Mutations in a nanobody designed against a putative quinol monooxygenase from Acetobacter sicerae

Target sequence: MSQIEVVAIVKVKPGKGDEAAAAMKACVVPSRAEATNHAYTPFRDLDAPETLVFIERWESRQALQDHLETSHFKNMAAILEPLLATPIEIHILQPV

Starting nanobody (both chains numbered sequentially): EVQLVESGGGLVQAGGSLRLSCVASGITIEDVVLAWYRQPPGNERDWVATIYKDVILYADSVKGRFTVSRDNAKNTLYLQMNSLEPEDTATYYCWDEDHEIWGQGTLVTVSS

The predicted pose of the binder on its target:
Amino acid sequence: MSQIEVVAIVKVKPGKGDEAAAAMKACVVPSRAEATNHAYTPFRDLDAPETLVFIERWESRQALQDHLETSHFKNMAAILEPLLATPIEIHILQPV
Amino acid sequence: EVQLVESGGGLVQAGGSLRLSCVASGITIEDVVLAWYRQPPGNERDWVATIYKDVILYADSVKGRFTVSRDNAKNTLYLQMNSLEPEDTATYYCWDEDHEIWGQGTLVTVSS
């Protein structure tokens, strides 16, 4: 059981929250279609509308690396790039 | 109740074109994540394209050849398929991610 939990934090410029959310939500379908994905859901911080979060589960660190090389991820990343206030943070997690 | 109905499939020679339609009821197509999938004979369903708001994503295998569009007045999603190849032979499905509803599919056969 080497599944990993992943949190990706997407902080965007003022007023760009809706645009970022749309790009993130469109990426859900192809990401969940990857055989190694077990969860992939975008969220928006209720108190910080320019902070968005993916909560994900993948079969392995390699599965996550493979996901980052997909065209659907790269297309989403290209849309997000001009919207970002800071670089996307990716946290690879295990239960405590 | 949400329903999706695909049409427009058929037999076409390699290099040809087809346009598929997915007519939706019970939703406003602009408000949900919609996708096209395809299932080649004897294989699993493969993601083809997704549309949500102004964002459209394509699988690499169809990028540049297939185009997604919609007609909000007809509540209809389209898949324009150009430069068709035998490997595009599949049953094509419309998918509503938000309601987790599949259409019944439309068969596309591309002959060489």
């Amino acid at each position: 059981m080497s599944q990993i939990e992943v949190v990706a934090i997407v902080k965007v410029k003022p007023g760009k929250g809706d645009e970022a959310a749309a790009a993130m939500k469109a990426c859900v379908v192809p990401s969940r279609a990857e055989a190694t994905n077990h969860a992939y859901t975008p969220f928006r911080d209720l108190d910080a509308p320019e902070t968005l979060v993916f909560i994900e589960r993948w079969e392995s660190r390699q599965a996550l690396q493979d996901h980052l090389e997909t065209s659907h991820f790269k297309n989403m990343a290209a849309i997000l790039e001009p919207l970002l206030a800071t670089p996307i943070e990716i946290h690879i997690l295990q239960p405590v | 109740e949400v329903q999706l109905v695909e049409s427009g499939g058929g037999l076409v020679q390699a290099g040809g074109s087809l346009r598929l339609s997915c007519v939706a009821s019970g939703i406003t197509i602009e408000d949900v994540v919609l996708a096209w999938y395809r299932q080649p004979p004897g294989n699993e369903r493969d993601w083809v394209a997704t549309i949500y708001k102004d964002v459209i994503l394509y699988a690499d295998s169809v990028k540049g050849r297939f185009t997604v569009s919609r007609d909000n007045a007809k509540n209809t999603l389209y898949l324009q398929m150009n430069s068709l190849e035998p490997e595009d032979t599949a049953t094509y499905y419309c998918w509503d991610e938000d309601h987790e509803i599949w259409g019944q599919g439309t068969l596309v056969t591309v002959s060489s």

Every structure and binding outcome described here was computed, with no experimental measurement.

(1) With Leu57 mutated to Val and Asp98 to Arg, the nanobody was predicted to bind far more weakly than the starting design, the initial reference. Leu57 in CDR2 had packed against target Ala26 and Cys27, and Asp98 in CDR3 had formed a salt bridge with target Lys25. The variant could not be placed reliably on the target. Valine's shorter reach or repulsion between arginine and lysine could have been responsible.

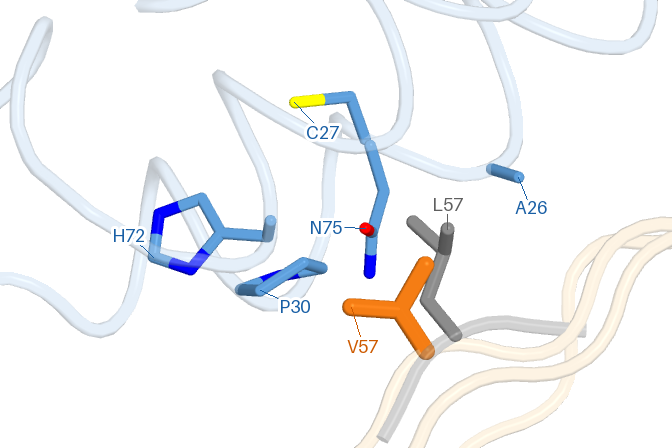
Leu57 to Val near target Ala26 and Cys27, with the old side chain in gray, the new one in orange and target residues in blue. The close-ups each come from a single predicted structure, whose polar contacts are dashed; a bond that most other predictions lack is treated as absent in the text.

(2) Thr50 to Lys with Tyr52 to Phe, both in CDR2, came out far behind in the prediction. Thr50 had rested on target Ala26 and Val29, and Tyr52 on target Ala22, Lys25 and Ala26. No credible complex emerged. A long, charged lysine seemed ill suited to this nonpolar patch, but its effect could not be separated from the loss of the tyrosine hydroxyl.

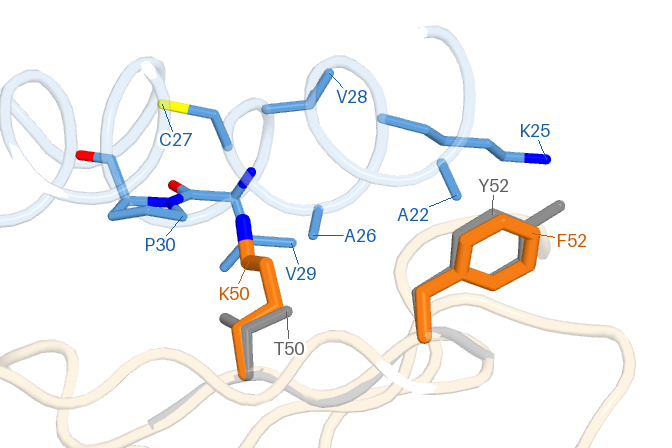
Thr50 to Lys and Tyr52 to Phe, overlaid on the reference pose near target Ala22, Lys25, Ala26 and Val29.

(3) Mutating Thr50 to Leu and Tyr58 to Ile greatly reduced predicted binding. Thr50 had lain against target Ala26 and Val29, whereas Tyr58 in CDR2 had only grazed target Ser71. The variant's position was uncertain. Leucine suits nonpolar neighbours but may have been too large here, although the Tyr58 mutation could also have contributed.

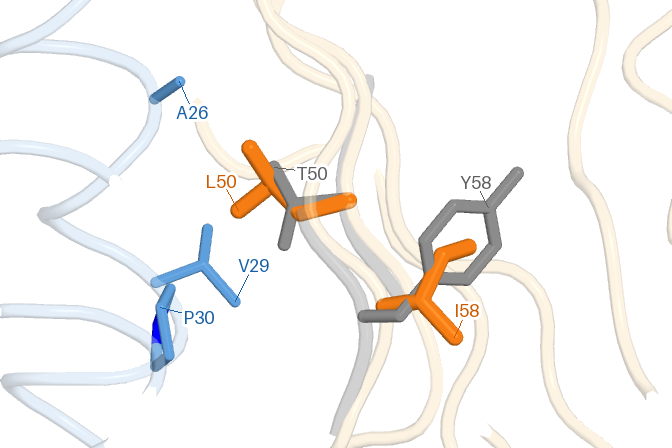
Thr50 to Leu and Tyr58 to Ile, overlaid on the reference pose with target Ala26, Val29 and Pro30.

(4) Tyr52 to Gln alone gave a much poorer predicted binder, with no dependable pose. The tyrosine ring had covered target Ala22, Lys25 and Ala26. Alanine methyl groups and the hydrocarbon stem of lysine offer a good seat for a flat ring, which a flexible, polar glutamine probably could not fill.

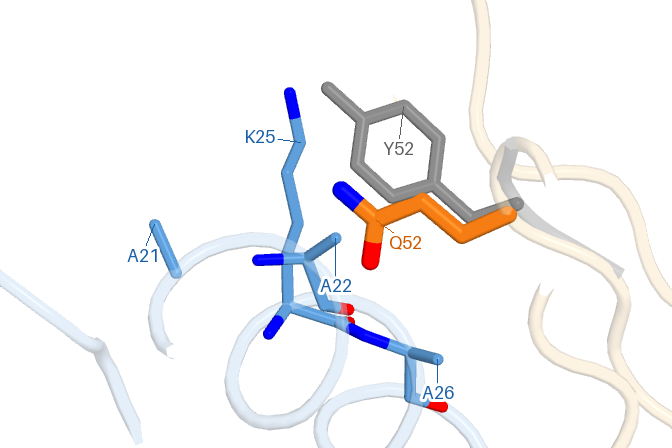
Tyr52 to Gln, superimposed on the reference pose beside target Ala22, Lys25 and Ala26.

(5) The combination of Tyr52 to His and Val55 to Gly ranked far worse, and its binding mode was unresolved. Histidine offered a smaller, more polar ring, while glycine removed the CDR2 side chain that had met target Ala22, Ala23, Ala26 and Ile79. Either mutation could have weakened the nonpolar packing.

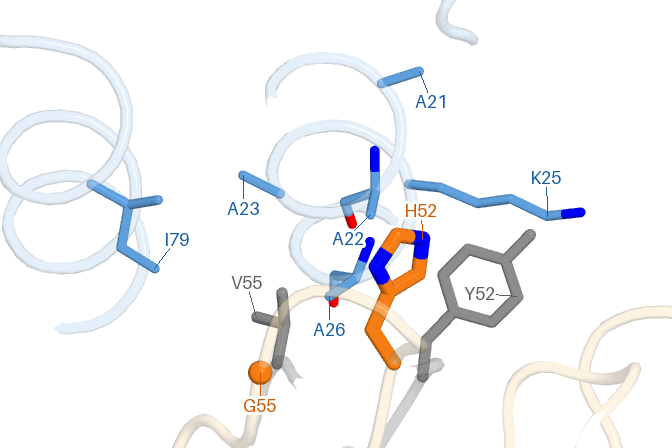
Tyr52 to His and Val55 to Gly, superimposed on the reference pose near target Ala22, Ala23, Lys25, Ala26 and Ile79.

(6) Val55 to Leu with Tyr58 to Gln was predicted to bind more weakly. Leu55 kept valine's contacts with target Ala22, Ala23 and Ala26 but not Ile79, and Gln58 brushed target Ser71 as tyrosine had. The binder's Thr50 also lost target Ala26, and its Leu57 lost target Cys27. Leucine, which branches farther from the backbone than valine, may have fitted less well, though it was not tested alone.

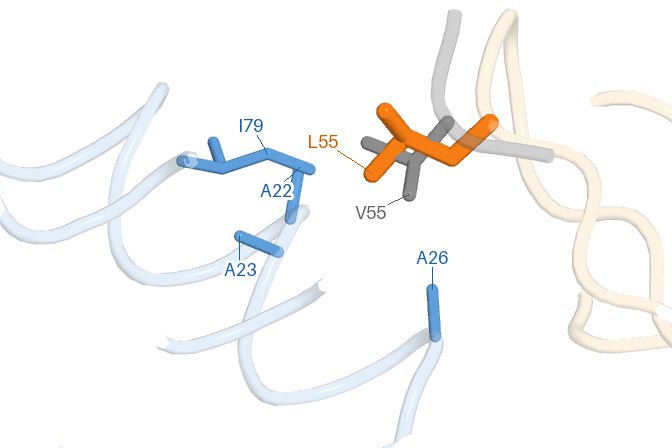
Val55 to Leu among target Ala22, Ala23, Ala26 and Ile79.

(7) When Tyr52 was mutated to Ile, predicted binding was sharply reduced. No trustworthy complex remained to show what replaced the ring's contacts with target Ala22, Lys25 and Ala26. Since isoleucine is strongly hydrophobic, the result suggested that this position also depended on tyrosine's shape or reach.

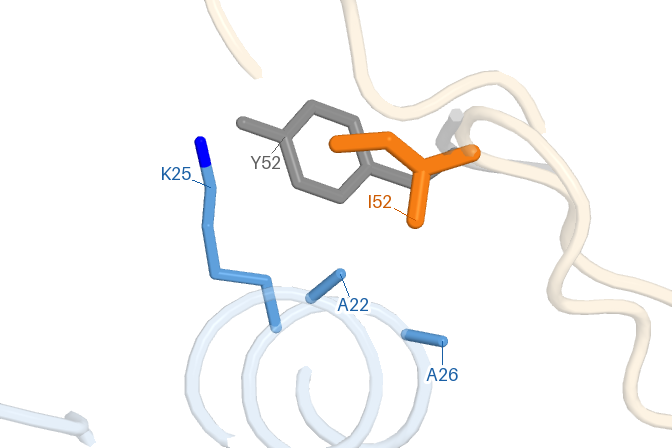
Tyr52 to Ile beside target Ala22, Lys25 and Ala26.

(8) Ala35 to Ile in CDR1 ranked much worse and left the nanobody without a well-defined placement. The alanine had made only glancing contact with target Val29, which was already surrounded by the binder's Tyr37, Trp47, Thr50 and Glu97. A bulky, branched side chain probably crowded this arrangement.

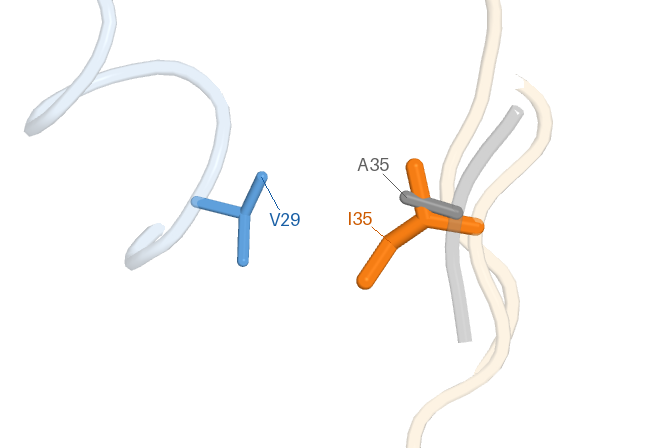
Ala35 to Ile next to target Val29.

(9) Glu97 to Asp in CDR3 left predicted binding essentially unchanged, and the reference was retained. The shorter acid still packed against target Val29 but no longer formed a salt bridge with target Arg32, and the binder's Thr50 lost contact with target Val29. The bridge therefore seemed dispensable, at least while the negative charge remained.

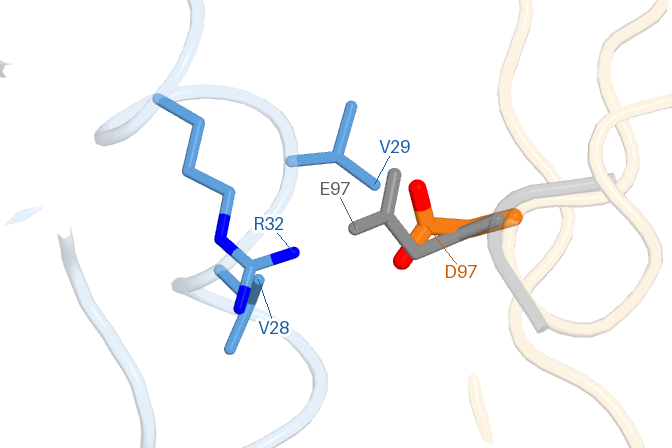
Glu97 to Asp with target Val28, Val29 and Arg32.

(10) Leu57 to Val with Glu97 to Arg produced a far poorer predicted binder. The nanobody adopted a different pose, in which Val57 touched target Ala33 instead of Ala26 and Cys27. Arg97 gave up glutamate's Val29 contact and Arg32 salt bridge, hydrogen bonding instead to the target backbone at Arg32, Glu34 and Asn37 and packing against target Asn37 and His38. Charge reversal may have disfavoured the original pose, but Leu57 to Val had also featured in the large loss of step 1.

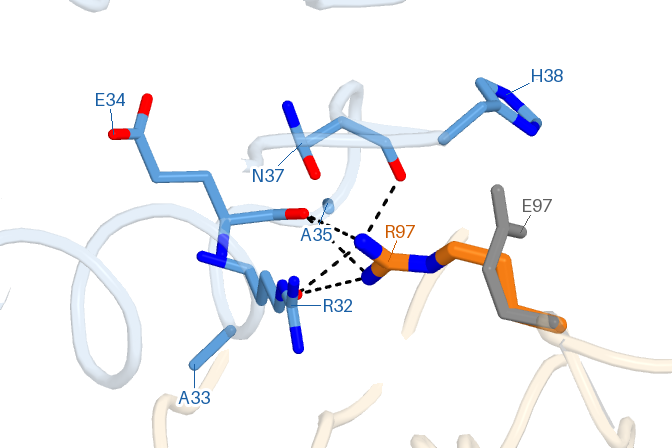
Glu97 to Arg near target Arg32, Glu34, Asn37 and His38, with the old binder overlaid on the new pose.

(11) With Ile56 mutated to Glu and Glu100 to Arg, the nanobody was predicted to bind more tightly and became the reference. Position 56 in CDR2 had no persistent target contact before or after. Glu100 in CDR3 had none either, and Arg100 lay near target Arg32, a normally unfavourable pairing of like charges. These contacts did not explain the gain, and neither mutation could be credited alone.

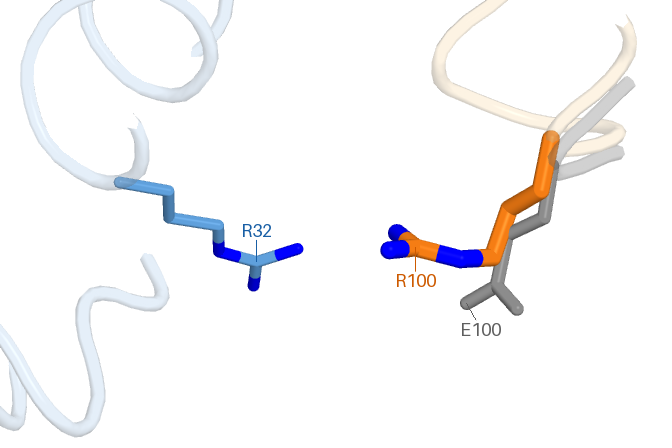
Glu100 to Arg near target Arg32.

(12) Val33 to Ser with Tyr52 to Arg fell far behind the new reference in the prediction, yielding no reliable complex. Val33 in CDR1 and Tyr52 had both packed against target Lys25. Serine offered less nonpolar surface, and arginine put a positive charge where the ring had been, so both plausibly suited the lysine poorly.

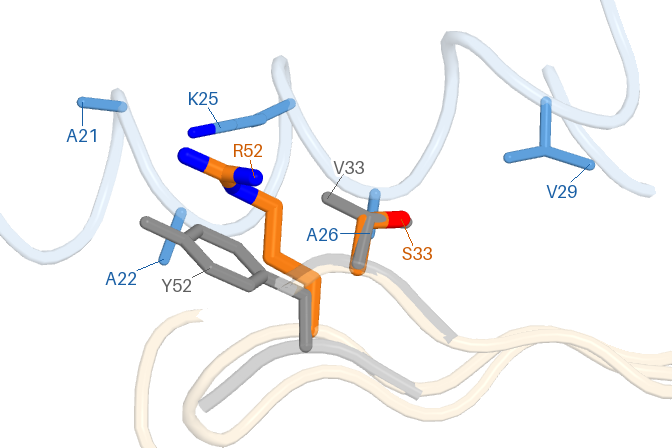
Val33 to Ser and Tyr52 to Arg, overlaid on the reference pose near target Ala22, Lys25, Ala26 and Val29.

(13) Predicted binding was reduced by Thr50 to Ala together with Lys53 to Leu. Ala50 retained target Val29 but lost Ala26, and Leu53 in CDR2 only skimmed target Ala22, against which the lysine had packed. Thinner packing at either position could account for the decline. Unlike the variants with larger residues at position 50, this one kept a defined pose.

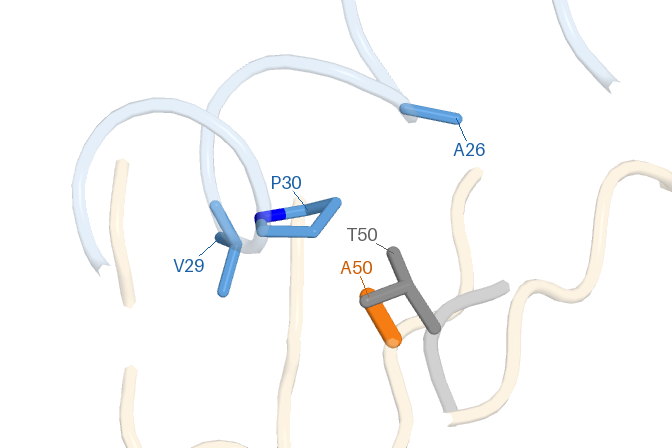
Thr50 to Ala with target Ala26, Val29 and Pro30.

(14) The variant carrying Val33 to Leu and Glu97 to Thr ranked far worse and could not be positioned with confidence. In the reference, Val33 touched target Lys25, while Glu97 packed against target Val28 and Val29 and paired with Arg32. Leucine may have crowded the lysine, or threonine may have lacked the charge that aspartate had preserved in step 9.

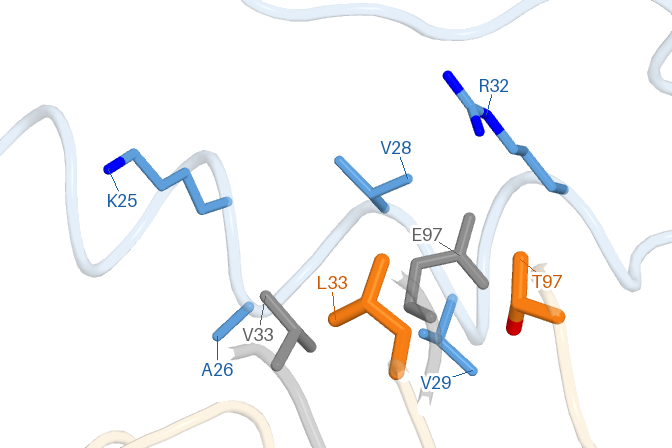
Val33 to Leu and Glu97 to Thr near target Lys25, Val28, Val29 and Arg32.

(15) Asp98 to Tyr came out behind in the prediction. The salt bridge with target Lys25 disappeared, and Tyr98 found no lasting contact. The binder's Tyr52 gained a hydrogen bond to that lysine, while its Leu57 lost a contact with target Asn75. The neutral hydrogen bond apparently did not make up for these losses, which pointed to the value of an acid at position 98.

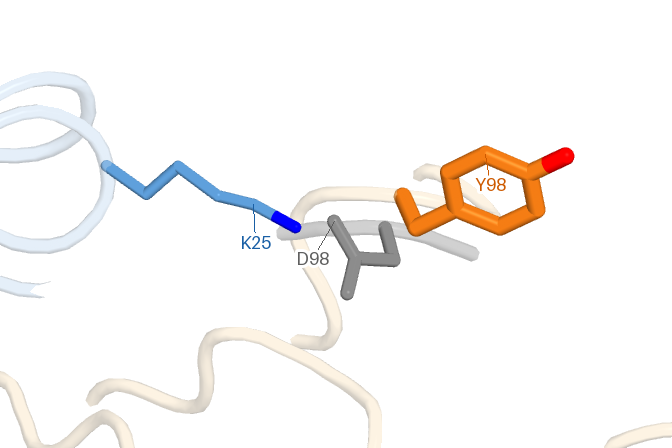
Asp98 to Tyr beside target Lys25.

(16) Shortening Val55 to Ala gave a poorer predicted binder. In this reference, valine packed against target Ala22, Ala23 and Ala26, whereas alanine reached only Ala22. With such small side chains on the target helix, the binder probably had to supply the bulk that filled the space.

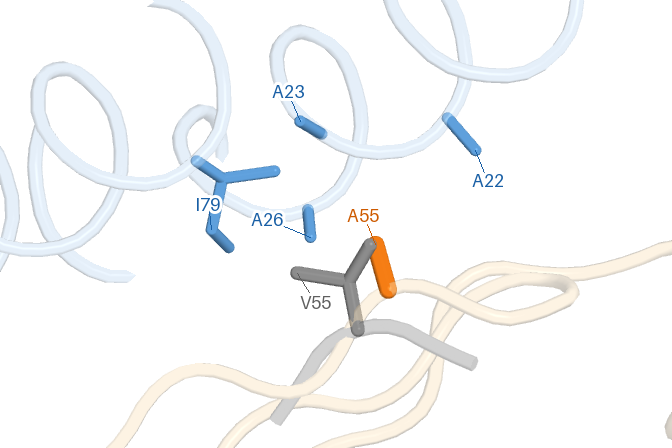
Val55 to Ala with target Ala22, Ala23, Ala26 and Ile79.

(17) Tyr52 to Glu with Arg100 to Gln was predicted to bind much more weakly, and no convincing pose was found. Glutamine removed the like charge near target Arg32, and glutamate could in principle have paired with target Lys25. Losing the ring's packing on target Ala22, Lys25 and Ala26 was the likelier cause, given steps 4 and 7, although the mutations were not separated.

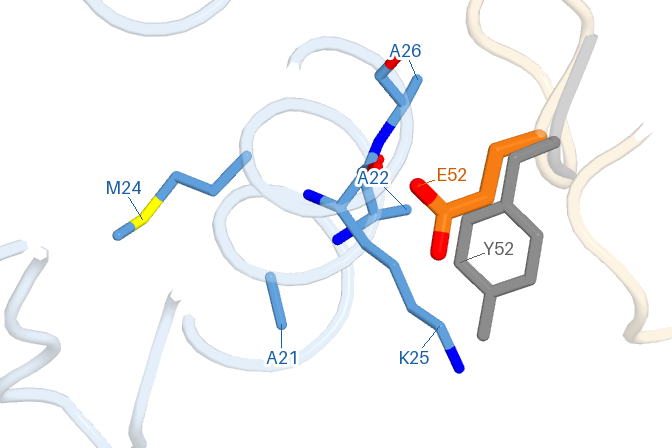
Tyr52 to Glu, superimposed on the reference pose near target Ala22, Lys25 and Ala26.

(18) Val55 to Ile improved predicted binding, and this variant became the reference. Isoleucine kept target Ala23 and Ala26, gave up Ala22 and reached Ile79, which valine had touched in the starting design but not in the latest reference. It retains valine's branching next to the backbone and adds a carbon, which probably helped it span this nonpolar patch. The binder's Thr50 lost target Ala26 and its Leu57 lost target Cys27, as in step 6, so those contacts appeared expendable.

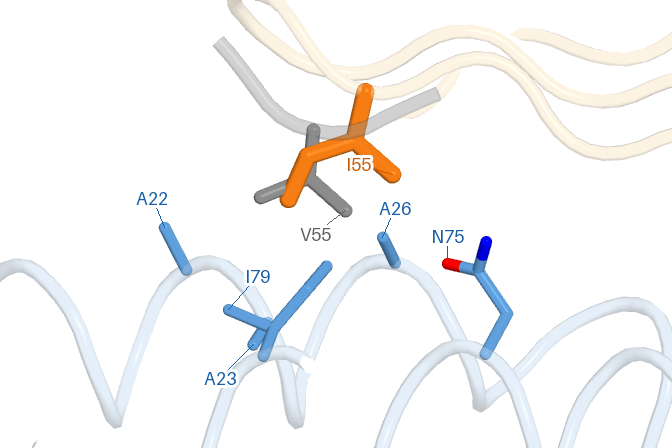
Val55 to Ile among target Ala22, Ala23, Ala26 and Ile79.

(19) Leu57 to Met with Glu97 to Val ranked far worse, leaving the binding mode uncertain. Leu57 had packed against target Ala26 and Asn75, and Glu97 had engaged target Val28, Val29 and Arg32. Methionine's flexible chain may have fitted poorly, or valine may have left the arginine without a countercharge.

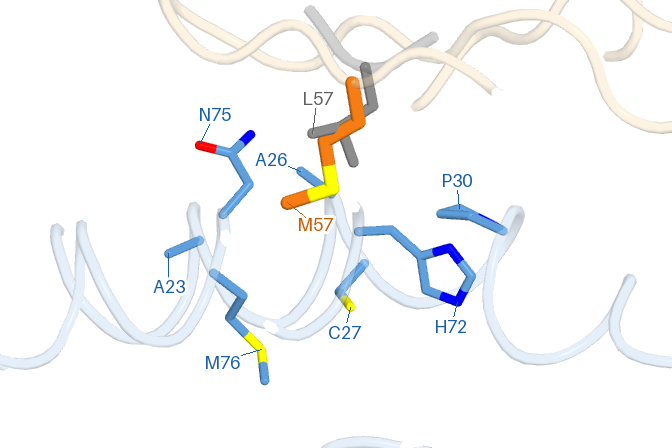
Leu57 to Met near target Ala26, Cys27 and Asn75.

The best design was the reference from step 18, carrying Val55 to Ile, Ile56 to Glu and Glu100 to Arg. It had a confidently modelled interface and was a far better predicted binder than the starting nanobody.

Final sequence: EVQLVESGGGLVQAGGSLRLSCVASGITIEDVVLAWYRQPPGNERDWVATIYKDIELYADSVKGRFTVSRDNAKNTLYLQMNSLEPEDTATYYCWDEDHRIWGQGTLVTVSS

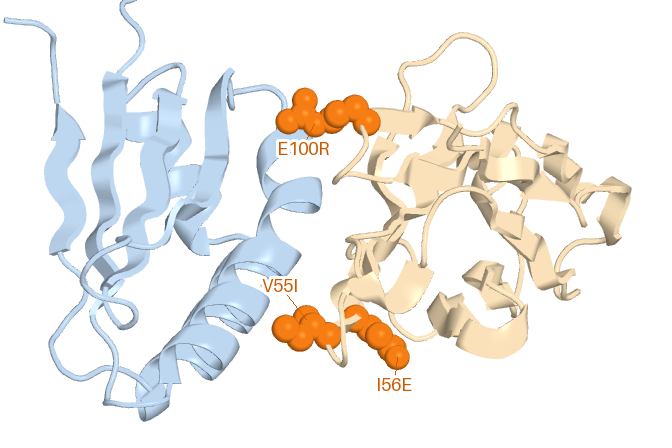
The final complex, with the target in pale blue, the binder in pale orange and side chains that differed from the start as orange spheres.

Overall, the predictions favoured close nonpolar packing along the target's helical surface from Ala22 to Ala33. On the binder, this meant tyrosine at position 52, over target Ala22, Lys25 and Ala26, and isoleucine at 55, reaching target Ile79. Val33 against target Lys25 and Leu57 against target Ala26 and Asn75 completed the patch, although neither was mutated alone. Small residues at binder positions 35 and 50 appeared to leave room for target Val29. Framework Tyr37 and Trp47 packed against that valine, and framework Asp60 hydrogen bonded to target Ser71, but their importance went untested.

The predictions also favoured acids facing the target's basic residues: aspartate at binder position 98 for Lys25, and glutamate or aspartate at 97 near Arg32. Glu56 and Arg100 helped as a pair, for reasons the contacts did not reveal. The mutations to avoid, judged partly from paired changes, were those that replaced Tyr52, enlarged position 35 or 50, shrank position 55 or removed the negative charge at 97 or 98.